Refining a nanobody against a cobinamide kinase

A protein surface that mixes greasy side chains with charges and exposed backbone poses a chemical problem: a binder must cover the nonpolar parts while compensating any polar group it takes away from water. Here that surface belongs to the bifunctional adenosylcobinamide kinase/adenosylcobinamide-phosphate guanylyltransferase from Bacillota, and the binder is a nanobody. Every structure and outcome below is a computer prediction of binding, and none is a measurement.

The target sequence, possibly one domain of the enzyme: MHLIIGGKGQGKLRYALSLGFTQEDVARSLPTNKPILYGLQTLTREDPALTAADIPDCIVICDELGCGVVPMGYEDRAWRERTGRLLCDLAAKAARVDRVFCGIPMRLK

The starting nanobody: QVQLQESGGGLVQAGGSLRLSCAASGIIASFSFMAWYRQTPGKQRERIAIIGRDGGANYVDSVKGRFTISRDDAKNTMYLQMNSLIPEDTAVYYCNLLLITPRRPTEFWGRGTQVTVSS

The two are predicted to dock like this:
């Protein structure tokens, strides 16, 4: 698995596509055989029971949700925590983890 | 350094079948994509099939149902089974490997093999 994380609008998808992929390679829902799964944070919102075992061995793109100081309601905090825990589980299994900031990929693993 | 070598190309009559092989030499990292591309004169190289490590395969519509991509990681080899061939399938076929786990993600290409489908 190649995990790509970063804030909304940081250029994560553009980075993934630059590796030799097109928009036709991008899935936004499960199940999929496509090489790129985009928007994991949306899937964790829609399915609170989503686990690392449900995620294909592909390029996985997820927003980081936990960096704001803006007050969040209980449901948004629970969603942020679920997504963060899932990202930790995926990062432990991933062969590569990159964080994208201002369009610049930084290798974490 | 990884080197890719295609084999199994040649001349075949329409309706026939070919099996292309791509042997990789060197170490393939734990996470990679393998793909088949083809190119006709005057056109850009087109990816026709891609496969991940988990065996998840995707095809362009023009080959879906006729071509099957597979990989054998124990042998460092990828295959393309080409059935129900038509003259429009005539092209140079290229093996491609994308390694994600190197410090810099790295792409490797084979030299290509000619496939010619006669009517």

Numbering runs sequentially along each chain, without an antibody scheme. Each trial makes one mutation in the best design so far and is compared with it.

The first trial is F33H, in CDR1, where the phenylalanine rests against target F21, P35 and I59. The mutation is predicted to weaken binding greatly, and no reliable binding pose emerges. Histidine keeps a flat ring, but a smaller and more polar one, probably a poor partner for this hydrocarbon patch.

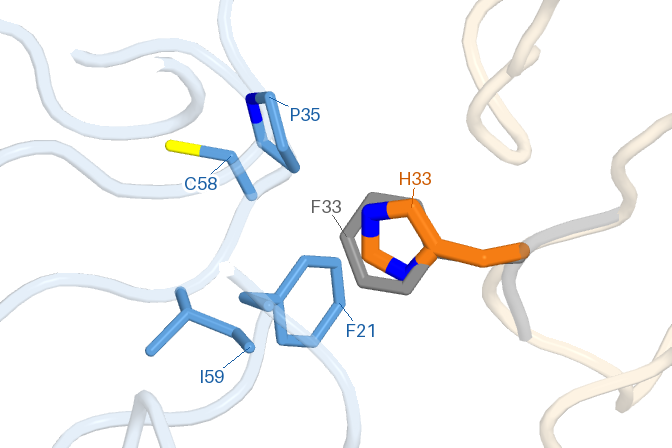
F33H overlaid on the earlier design's pose near target F21, P35 and I59, with the old side chain gray, the new one orange and target residues blue. Each close-up shows one of several predicted models, with close polar atoms joined by dashes; the discussion ignores those that don't recur across predictions.

F33P puts proline over the same three target residues. The calculation strongly disfavors it and again cannot place the nanobody with confidence. Proline is nonpolar but short, and it constrains the backbone. Together, these trials suggest that the patch needs both reach and hydrophobicity.

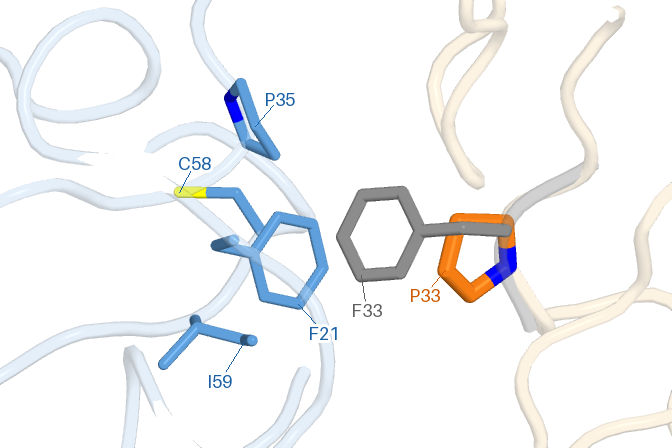
F33P overlaid on the earlier design's pose, with target F21, P35, C58 and I59.

In CDR3, T101R replaces a threonine that touches target A95 and hydrogen-bonds through its backbone to target R107. This is predicted to be damaging. The new residue makes only a backbone bond to target R96, while binder N58 and I100 lose hydrogen bonds and P105 loses its contact with that arginine. A long, positive side chain may be hard to accommodate beside the target's own arginines.

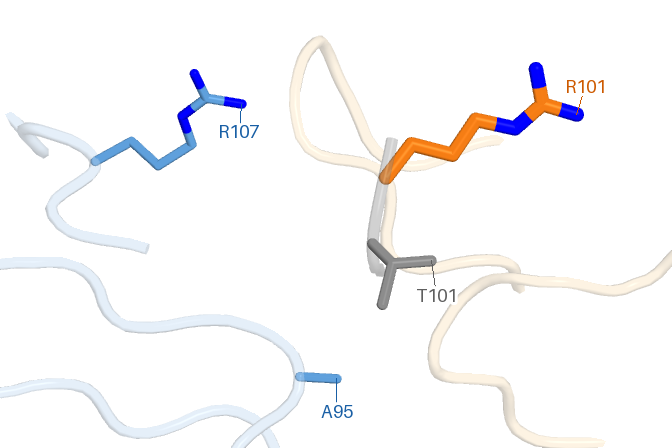
T101R with target A95 and R107.

F31L alters the CDR1 ring that lies against target M1, H2, D57 and C58. A large loss of binding is predicted, with no dependable pose to inspect. Leucine preserves the greasy character, so the likely shortfall is the breadth of a flat ring.

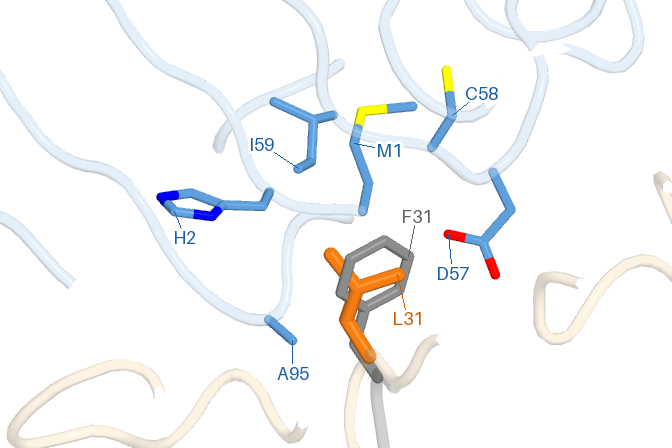
F31L with target M1, H2, D57 and C58.

T101G removes the threonine side chain next to target A95, at the position whose backbone bonds to target R107. The calculation favors it, and it is carried forward. The G101 backbone bonds to target R96, which binder I100 and P102 stop doing, and I100 gains contact with target I59. Arginine made the same backbone bond, so the advantage more plausibly comes from glycine's small size and flexibility, which let the loop settle differently.

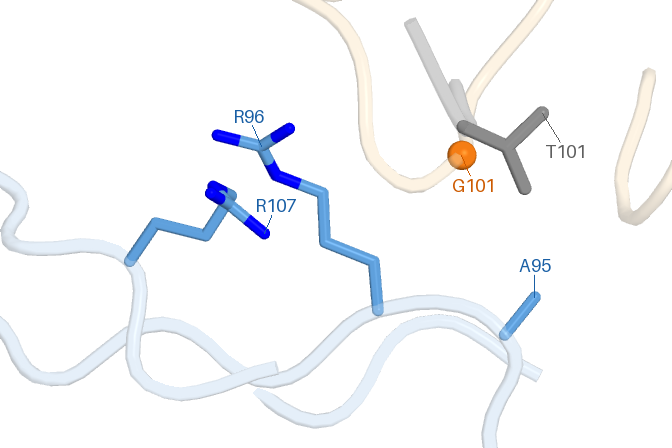
T101G with target A95, R96 and R107.

Next comes N58T in CDR2. The asparagine originally bonded to the backbone of target N33, but in the best design so far it only grazes target N33 and K34. The mutation is predicted to strengthen binding and joins T101G. Threonine sits against both residues, and its compact, branched shape probably fits this loop more snugly.

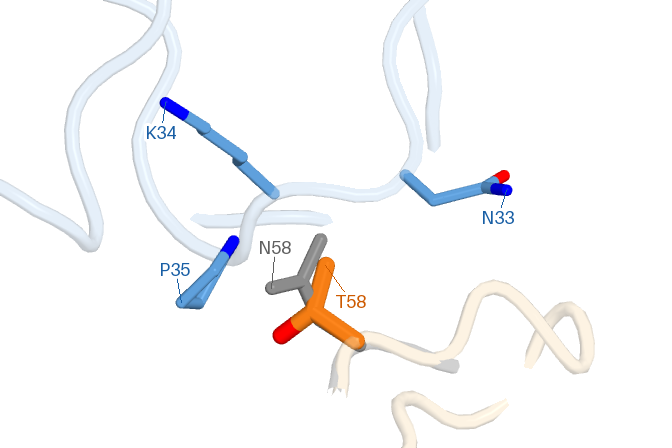
N58T with target N33, K34 and P35.

P105Y exchanges a CDR3 proline that leans on target L19 and R96. Predicted binding weakens. Tyrosine keeps those contacts, adds packing on target H2 and Y15, and forms hydrogen bonds with target H2, Y15, R96 and D98. However, binder I100 and R103 lose their hold on target R96, and binder I50 leaves target F21. The local gains seem to come at the expense of the wider fit.

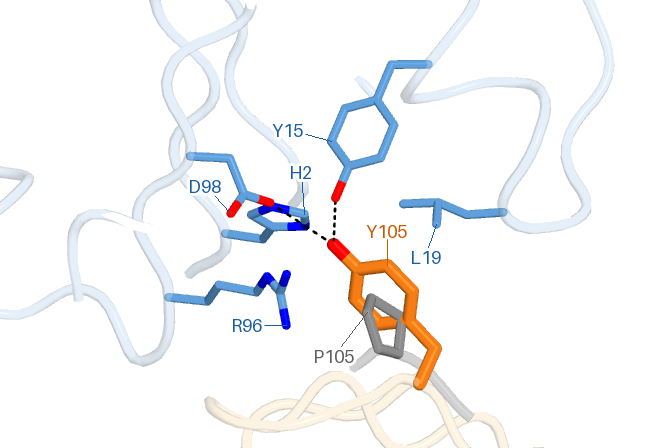
P105Y with target H2, Y15, L19, R96 and D98.

D54R reverses the charge of a CDR2 aspartate that touches target D57 and hydrogen-bonds to its backbone. The calculation disfavors the swap. Arginine forms a salt bridge with D57, but the backbone bond disappears, as does a contact that binder F33 has picked up with target C58. An exposed ion pair competes with water and may be worth less than the bond it replaces.

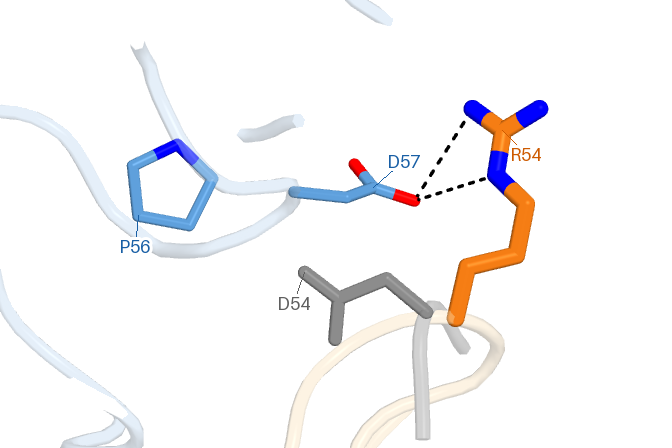
D54R with target P56 and D57.

F31Y adds a hydroxyl to the ring covering target M1, H2, D57 and C58. This is predicted to be highly damaging. Tyrosine retains all that packing and bonds to the backbone of target C58, while binder I50 loses target F21. These contacts do not explain so large a penalty, though the hydroxyl may be costly to bury.

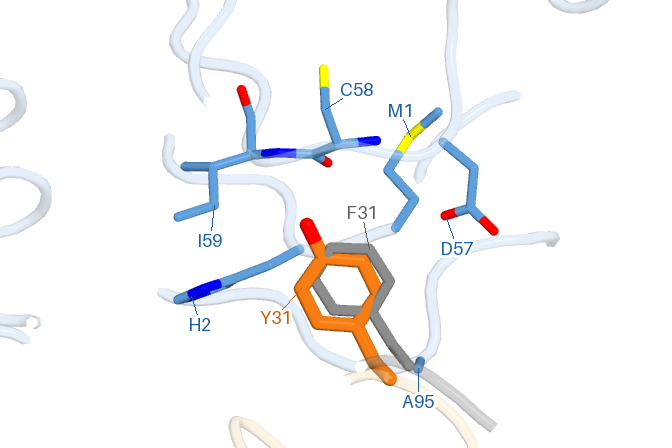
F31Y with target M1, H2, D57 and C58.

P105R places arginine where proline meets target L19 and R96. The predicted loss of binding is large. Only the L19 contact survives at this position, and binder F33 and I50 part from target C58 and F21, respectively. Giving up proline's rigidity probably loosens the loop, and repulsion from target R96 may add to the cost.

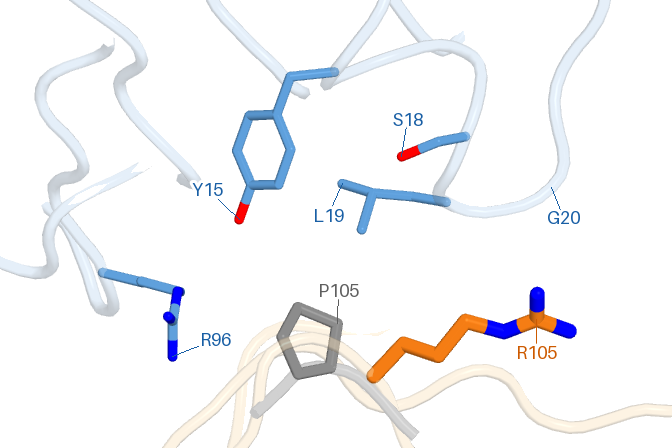
P105R with target Y15, L19 and R96.

I100Q changes the CDR3 isoleucine nestled among target H2, I59 and R96. It is strongly disfavored by the calculation. Glutamine merely brushes target H2, L19 and R96, and binder I50 and P105 also lose packing. Despite its polar neighbors, this spot appears to need hydrocarbon, which can lie against an isoleucine and the nonpolar stem of an arginine.

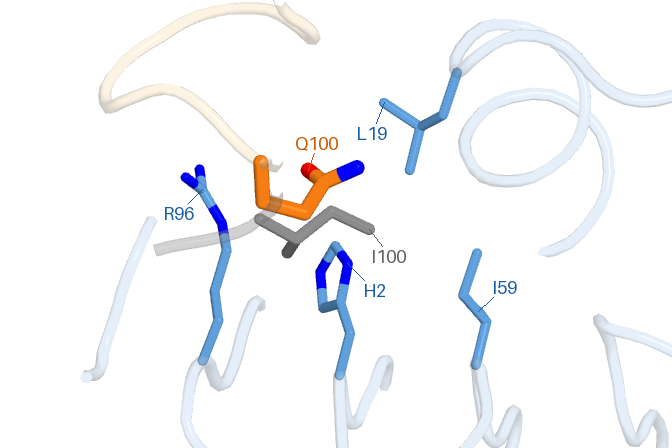
I100Q with target H2, L19, I59 and R96.

P105V offers a similarly sized nonpolar residue in place of the proline on target L19 and R96. Binding is predicted to weaken. Valine holds L19 but not R96, binder R103 loses its backbone bond to that arginine, and binder F33 slips off target C58. With aromatic, charged and aliphatic replacements all disfavored, proline's contribution is probably the shape it imposes on CDR3.

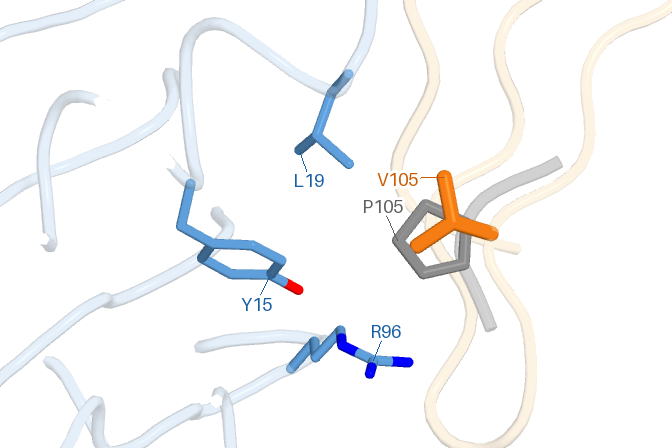
P105V with target Y15, L19 and R96.

G56Y adds a ring at a CDR2 glycine that scarcely reaches target N33. The prediction is for weaker binding. Tyrosine lies against target N33 and P56, while binder F33 loses target C58. The contacts leave the cause unclear, although the CDR2 turn may depend on glycine's backbone freedom.

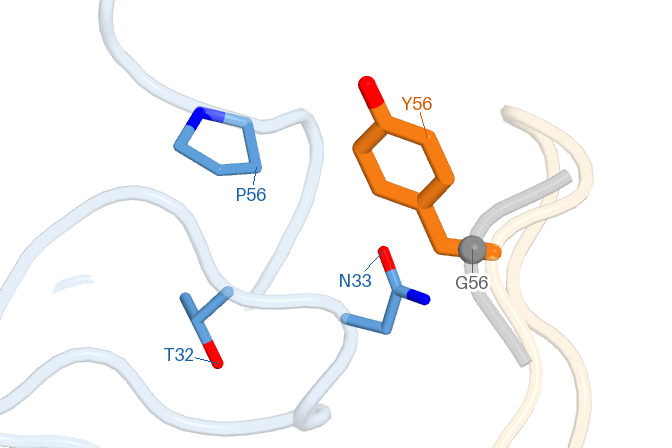
G56Y with target T32, N33 and P56.

G52R lengthens another CDR2 glycine, one with no consistent target contact. It is predicted to be advantageous and is kept. Arginine hydrogen-bonds to the backbone of target T32 and K34 and packs against target N33, P56 and C58. It likely fills vacant space while presenting donors to exposed carbonyls, enough to outweigh binder F33 leaving target C58 and binder P105 leaving target R96.

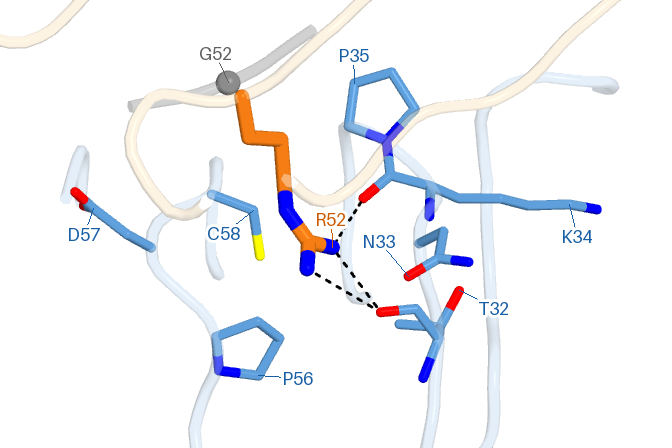
G52R with target T32, N33, K34, P56 and C58.

P102S replaces a CDR3 proline whose backbone bonds to target R107. It is predicted to be tolerated, with essentially no change, so proline stays. The serine backbone bonds to target R96 and R107, and binder F31, R103 and P105 gain contacts, but binder I100 and G101 let go of target R96. The exchanges seem to cancel, as might be expected where the backbone does the work.

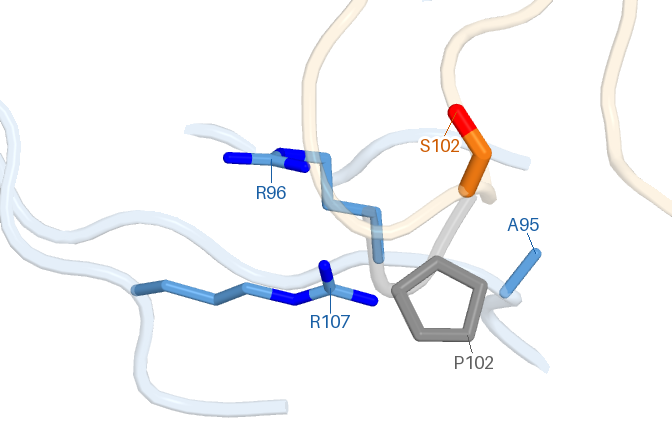
P102S with target A95, R96 and R107.

F31L is tried again, now alongside T101G, N58T and G52R, with the phenylalanine still spanning target M1, H2, D57 and C58. The calculation disfavors it, though less severely than before. This time there is a pose, in which leucine reaches M1 and H2 but misses D57 and C58. That supports the need for a broad ring, and the improved interface may be cushioning its loss.

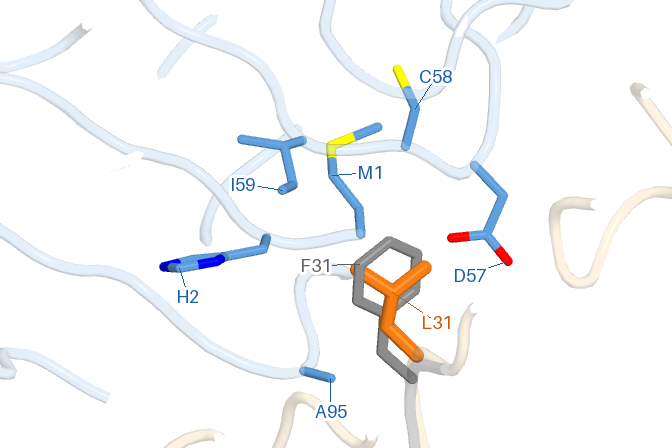
F31L in the updated design, with target M1, H2, D57 and C58.

The best design overall combines T101G, N58T and G52R. It has a confidently modelled interface and is predicted to bind far better than the starting nanobody.

Its sequence: QVQLQESGGGLVQAGGSLRLSCAASGIIASFSFMAWYRQTPGKQRERIAIIRRDGGATYVDSVKGRFTISRDDAKNTMYLQMNSLIPEDTAVYYCNLLLIGPRRPTEFWGRGTQVTVSS

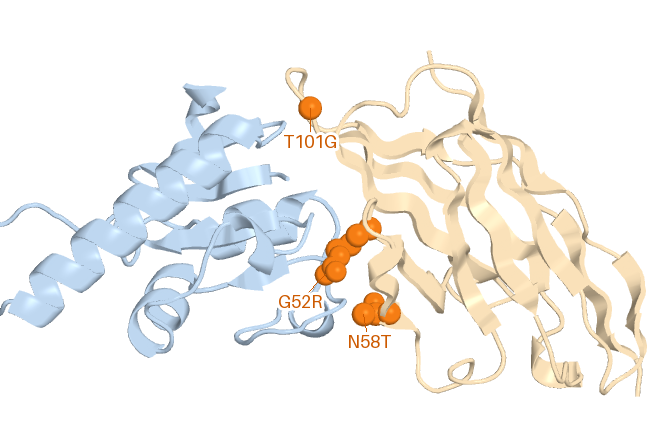
The final complex, with the target pale blue, the binder pale orange and side chains that differ from the start as orange spheres.

Against this target, the predictions favor a nonpolar core on the binder: phenylalanine at 31 across target M1, H2, D57 and C58, phenylalanine at 33 on target F21, P35 and I59, and isoleucine at 100 beside target H2, I59 and R96. In CDR2 they favor arginine at 52 reaching the target backbone, aspartate at 54, glycine at 56 and compact threonine at 58. CDR3 meets target R96 and R107 largely through its backbone, and does best with glycine at 101, proline at 105 and either proline or serine at 102. Binder L98 on target F21, I50 on target P35 and the framework salt bridge from R47 to target D25 complete the modelled interface but were not varied.

The predictions argue against shrinking the core residues or making them more polar, placing arginine at binder 101 or 105, and adding local contacts that disturb the fit elsewhere.